Mutations in an antibody Fv modelled against ribonuclease VapC

The target is the bacterial ribonuclease VapC: MAAVIYLDTHVVVWLYAGDLELLPQGVRDLLEREELVISPMVELELQYLYESGRTTQPARVVVDALEEEIGLSRCGLPFGQVIAKALEQDWTRDPFDRVIVAQARARRLPLVTRDQTIRDHYREAIWIE

The starting Fv, with heavy (H:) and light (L:) chains each numbered sequentially, is: VH: QVQLVQSGAEVKKPGASVKVSCKASGYRFILSTIHWVRQAPGQGLEWVGWIRIYSGRTFYAQKFRGRVTMTRDTSISTAYMELSRLRSDDTAVYYCARSVGKSKTGELDYWGRGTLVTVSS VL: QAVLTQPPSVSGAPGQRVTISCTGSSSFRGGGFYVHWYQQLPGTAPKLLIYGNSNRRSGVPDRFSGSKSGTSASLAITGLQAEDEADYYCQSYDSSSGRVVFGGGTQLTVL

All structures and outcomes here are computed predictions, and none comes from an experiment.

Trial 1. H:L31Y puts tyrosine in place of a CDR-H1 leucine that rests against target Ala65, Leu66 and Glu69. The mutation is predicted to be deleterious, so the starting design remains the incumbent, the best so far. The variant cannot be placed reliably on the target, but a plausible reading is that the ring is too bulky for this helical patch.

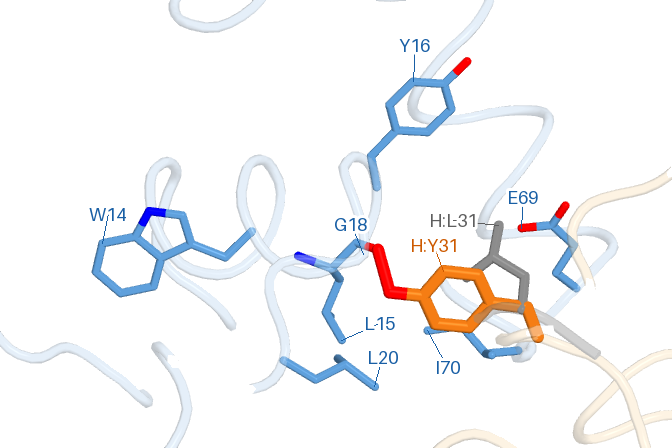
H:L31Y is shown near target Leu15, Tyr16, Glu69 and Ile70, with the old side chain gray, the new one orange and target residues blue. Only one of the repeated predictions is pictured each time, with dashes for its possible hydrogen bonds; the description keeps to bonds found in a majority of the models.

Trial 2. In CDR-H2, H:R57S replaces an arginine that lies against target Glu32 and forms a salt bridge with it. The predicted effect is deleterious. No dependable pose emerges for the variant. Serine is short and uncharged, so the loss of the ion pair is the likely cost.

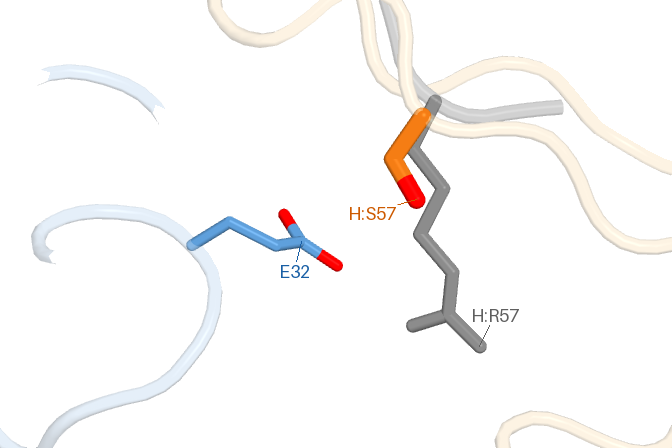
H:R57S is shown beside target Glu32.

Trial 3. H:L31W tries tryptophan where the leucine meets target Ala65, Leu66 and Glu69. It is predicted to be deleterious, and H:Leu31 stays. The new contacts are uncertain, though the results for both aromatics suggest that the site suits a smaller aliphatic side chain.

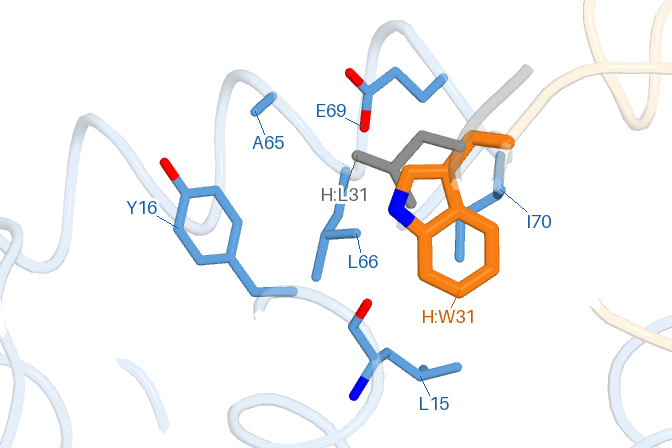
H:L31W is shown among target Leu15, Ala65, Leu66 and Glu69.

Trial 4. H:K102V alters a CDR-H3 lysine that hydrogen bonds to the backbone of target Leu31 and Glu34, touches target Ile70, and shares a backbone-to-backbone hydrogen bond with target Glu69. This is predicted to be strongly deleterious, with no trustworthy binding geometry. Lysine can deliver an amino group to distant carbonyl oxygens, and valine probably falls short because it has neither the reach nor a side-chain donor.

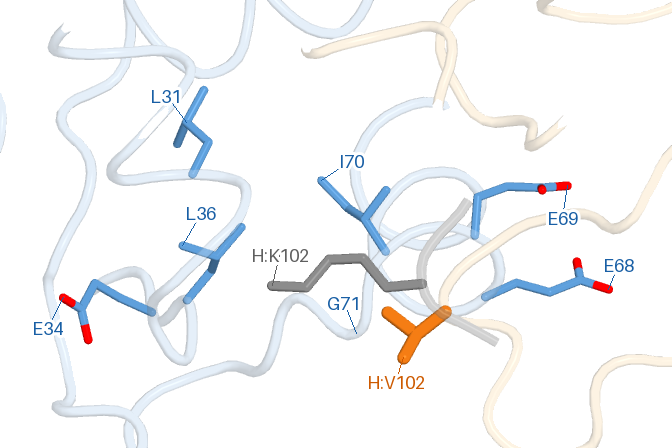
H:K102V is laid onto the earlier design's pose, near target Leu31, Glu34, Glu69 and Ile70.

Trial 5. H:R52G removes the side chain of the other CDR-H2 arginine that contacts target Glu32 and pairs with its charge. The prediction is a strongly deleterious change. Where the variant would sit is unclear. Glycine cannot make the salt bridge, and its flexibility may also loosen the loop.

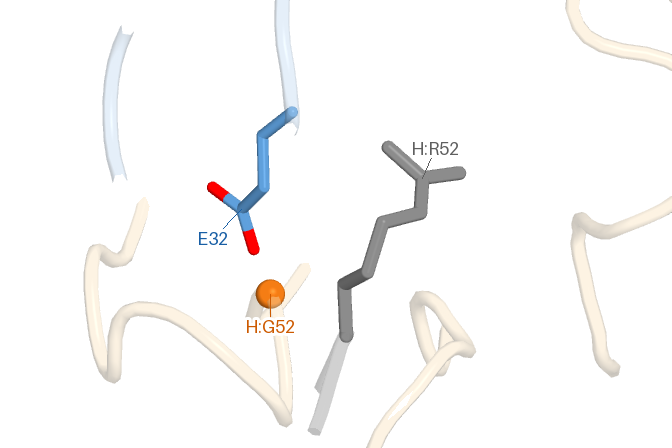
H:R52G is shown with target Glu32.

Trial 6. H:Y54G substitutes glycine for a CDR-H2 tyrosine nestled among target Leu15, Leu31, Glu32 and Ile70, with hydrogen bonds to target Glu32 and the backbone of target Leu31. The mutation is predicted to be strongly deleterious, and the modelled complex is unreliable. The ring spans residues far apart in the target sequence, so deleting it presumably leaves a sizeable gap.

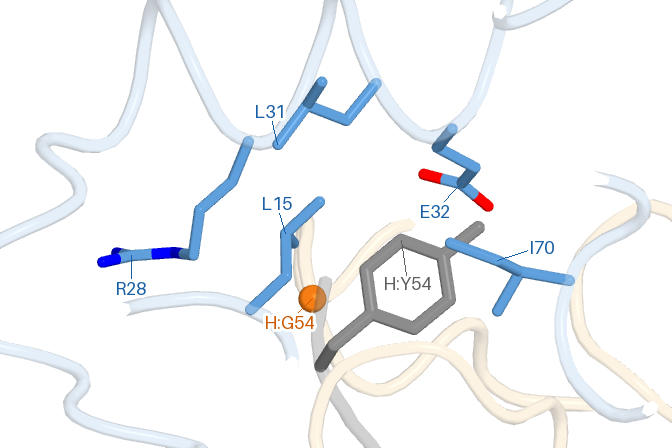
H:Y54G is shown among target Leu15, Leu31, Glu32 and Ile70.

Trial 7. H:R52Y exchanges the arginine paired with target Glu32 for tyrosine. A strongly deleterious effect is predicted. The tyrosine's contacts cannot be assigned, but bulk and a hydroxyl apparently do not substitute for a positive charge beside this carboxylate.

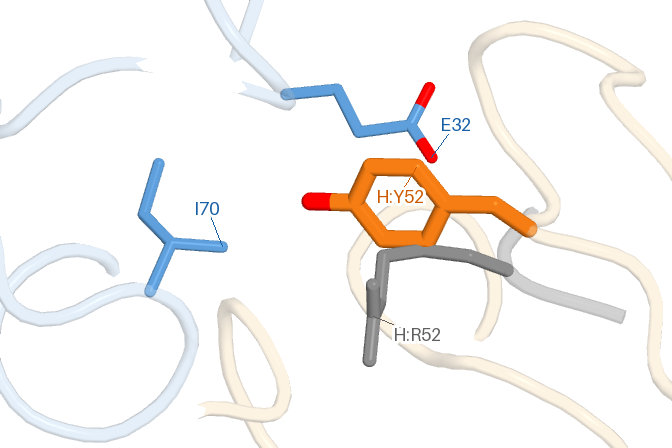
H:R52Y is shown near target Glu32 and Ile70.

Trial 8. H:K102G puts glycine at the lysine that bonds to the backbone of target Leu31, Glu34 and Glu69 and leans on target Ile70. It is predicted to be strongly deleterious and leaves the pose unresolved. Glycine, like valine, could in principle keep the main-chain bond, which points to the lysine side chain as the important part.

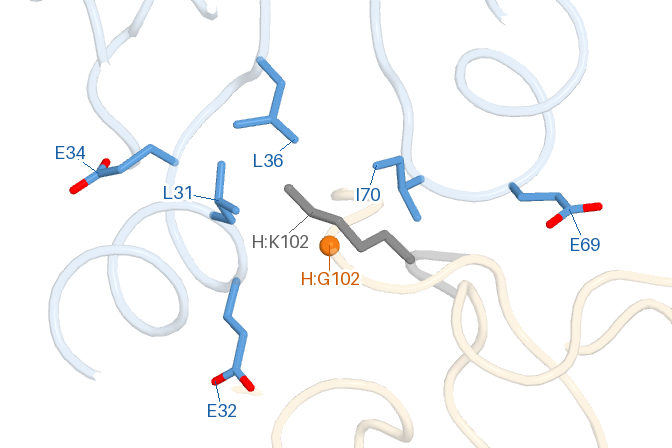
H:K102G is shown with target Leu31, Glu34, Glu69 and Ile70.

Trial 9. H:S55L changes a CDR-H2 serine that touches and hydrogen bonds to target Glu32, while its backbone bonds to target Gln25. Leucine here is predicted to be strongly deleterious. Without a reliable structure the cause is an inference: a larger, nonpolar side chain gives up the hydroxyl and may crowd the polar groups around target Glu32.

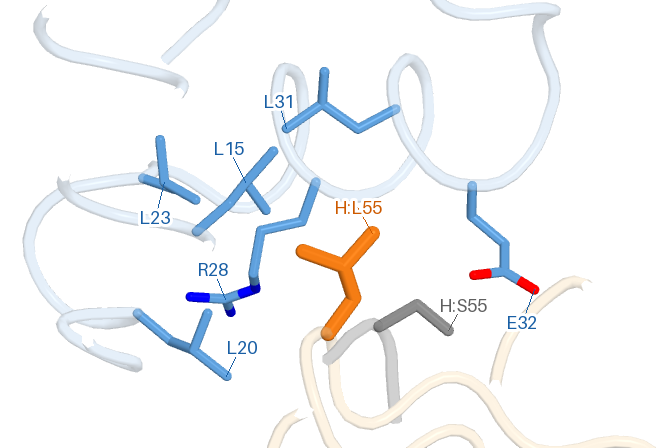
H:S55L is shown near target Arg28, Leu31 and Glu32.

Trial 10. H:R52P introduces proline in place of the arginine salt-bridged to target Glu32. The result is predicted to be strongly deleterious, so the starting design is still the incumbent. No clear pose is obtained. Proline may distort the backbone, but lost charge is the simplest explanation shared by glycine, tyrosine and proline.

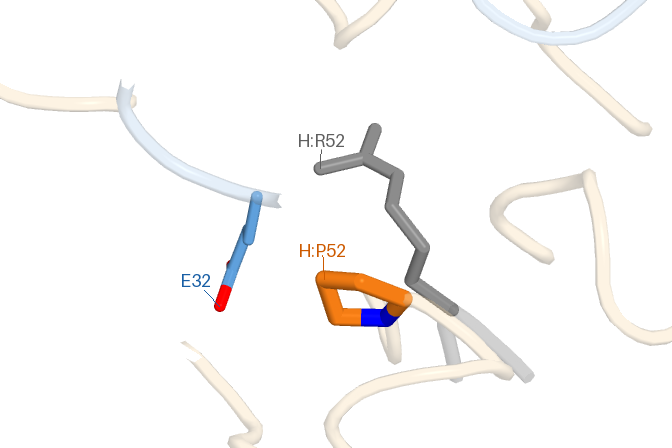
H:R52P is shown next to target Glu32.

Trial 11. In CDR-H3, H:V100K swaps a valine that touches target Glu69 for lysine. The mutation is predicted to be strongly beneficial, and this variant becomes the incumbent. H:Lys100 lies along target Glu68 and Glu69 and forms a salt bridge with the former. Elsewhere, H:Arg28 gains a hydrogen bond to the backbone of target Ala17. Lysine probably suits this acidic stretch because its methylenes preserve the packing while its tip adds a complementary charge.

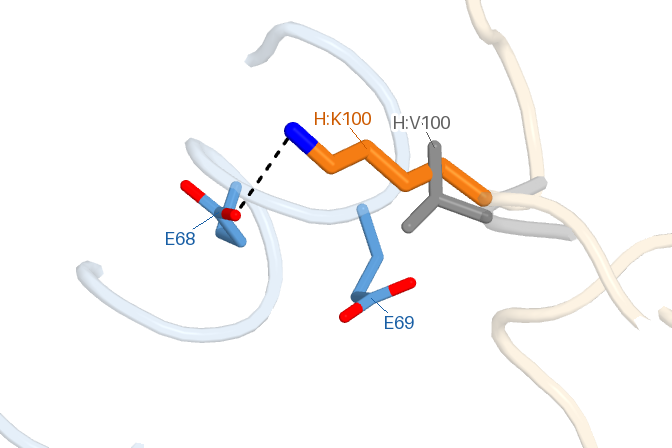
H:V100K is shown with target Glu68 and Glu69.

Trial 12. H:L31K places lysine at the leucine that, in the new incumbent, contacts target Leu15, Ala65, Leu66 and Glu69. This is predicted to be strongly deleterious, and the variant has no well-defined placement. Despite the nearby glutamate, the patch is largely nonpolar, so burying a charge is probably costly. Together with the aromatic variants, this suggests that both shape and hydrophobicity matter here.

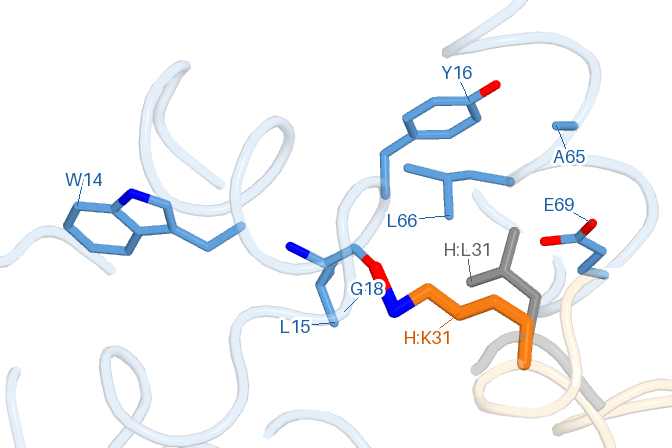
H:L31K is shown among target Leu15, Ala65, Leu66 and Glu69.

Trial 13. H:I53W enlarges a CDR-H2 isoleucine that only grazes target Leu20. The predicted outcome is strongly deleterious, and H:Ile53 is kept. Tryptophan finds no consistent partner on the target. H:Leu31 gains contact with target Ile70 but loses target Ala65, H:Tyr54 loses its packing against target Leu31, and H:Arg28 no longer bonds to target Ala17. The large ring may therefore act indirectly, by disturbing neighbouring residues.

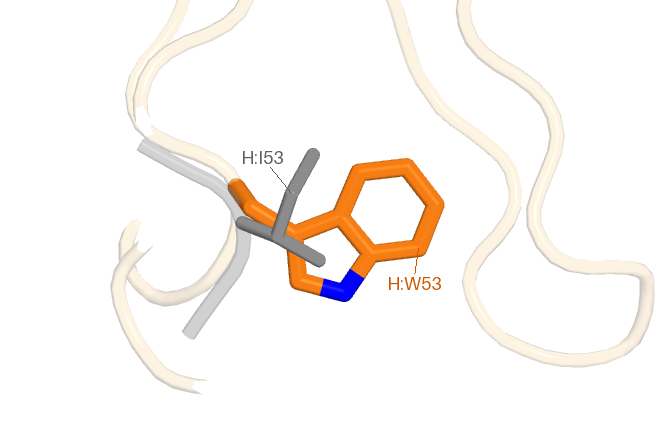
H:I53W is shown with no target residue close enough to be drawn.

Trial 14. H:I30T converts a CDR-H1 isoleucine lying against target Gly18 and Leu20 to threonine. It is predicted to be beneficial and joins H:V100K in the incumbent. Threonine touches the same residues, so the contacts do not explain the gain. A smaller, more polar side chain might simply sit more comfortably beside the loop at target Gly18.

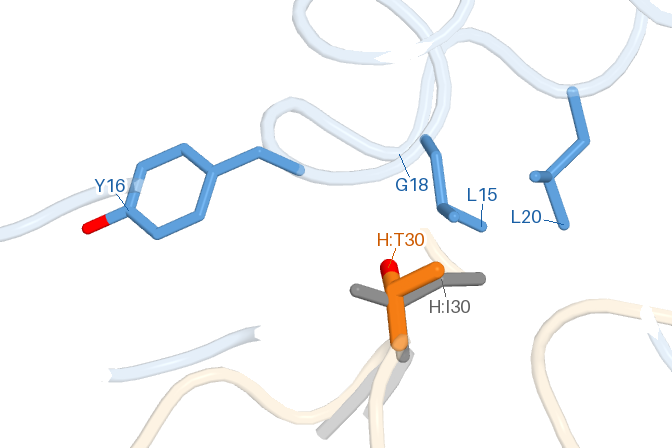
H:I30T is shown near target Gly18 and Leu20.

Trial 15. H:R28P puts proline at a CDR-H1 arginine that, in the incumbent, rests on target Tyr16 and hydrogen bonds to its backbone. The change is predicted to be beneficial and is carried forward. Proline keeps the contact without the hydrogen bond. Framework residue H:Thr74 gains a bond to the backbone of target Gly18, while H:Thr30 loses touch with target Leu20. One possibility is that proline stiffens the loop in a suitable shape.

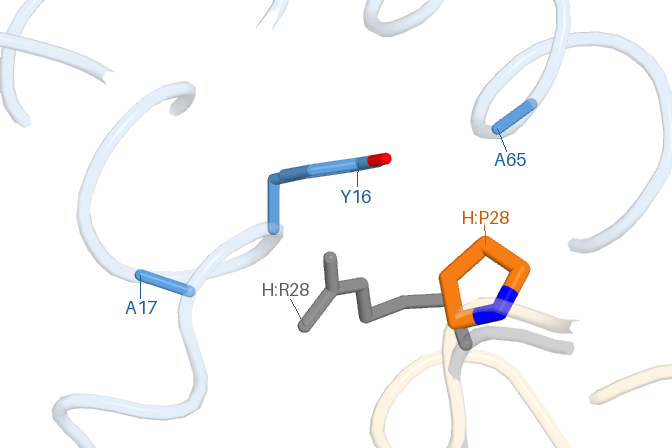
H:R28P is shown with target Tyr16, Ala17 and Ala65.

The best design overall carries H:R28P, H:I30T and H:V100K. It is predicted to be far better than the start, and its interface is modelled with confidence.

Its sequence is: VH: QVQLVQSGAEVKKPGASVKVSCKASGYPFTLSTIHWVRQAPGQGLEWVGWIRIYSGRTFYAQKFRGRVTMTRDTSISTAYMELSRLRSDDTAVYYCARSKGKSKTGELDYWGRGTLVTVSS VL: QAVLTQPPSVSGAPGQRVTISCTGSSSFRGGGFYVHWYQQLPGTAPKLLIYGNSNRRSGVPDRFSGSKSGTSASLAITGLQAEDEADYYCQSYDSSSGRVVFGGGTQLTVL

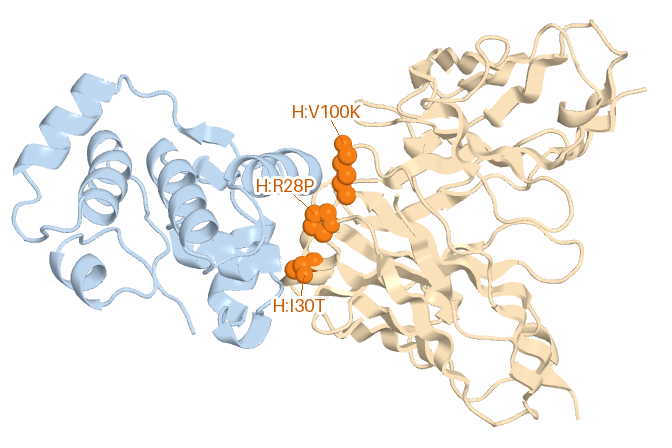
The whole final complex is shown with the target pale blue, the binder pale orange and the side chains changed by H:R28P, H:I30T and H:V100K as orange spheres.

For this target, the predictions favor long, positively charged side chains on the heavy-chain loops facing acidic helical surfaces. In the final model, H:Arg52 and H:Arg57 pair with target Glu32, and H:Arg57 also reaches target Asp29. H:Lys100 pairs with target Glu68, and the untested H:Arg98 with target Glu69. H:Lys102 supplies a long donor to the backbone of target Leu31, Glu32 and Glu34, while small, polar H:Ser55 hydrogen bonds to target Glu32.

At the nonpolar contacts, they favor an aromatic H:Tyr54 against target Leu15, Leu31 and Ile70, and a medium-sized aliphatic H:Leu31 against target Leu15, Ala65 and Leu66. Near target Tyr16 and Gly18, compact H:Pro28 and H:Thr30 are preferred to the larger residues they replace. The predictions argue against removing the charges around target Glu32, truncating H:Tyr54 or H:Lys102, putting an aromatic ring or lysine at H:Leu31, and adding hydrophobic bulk at H:Ile53 or H:Ser55.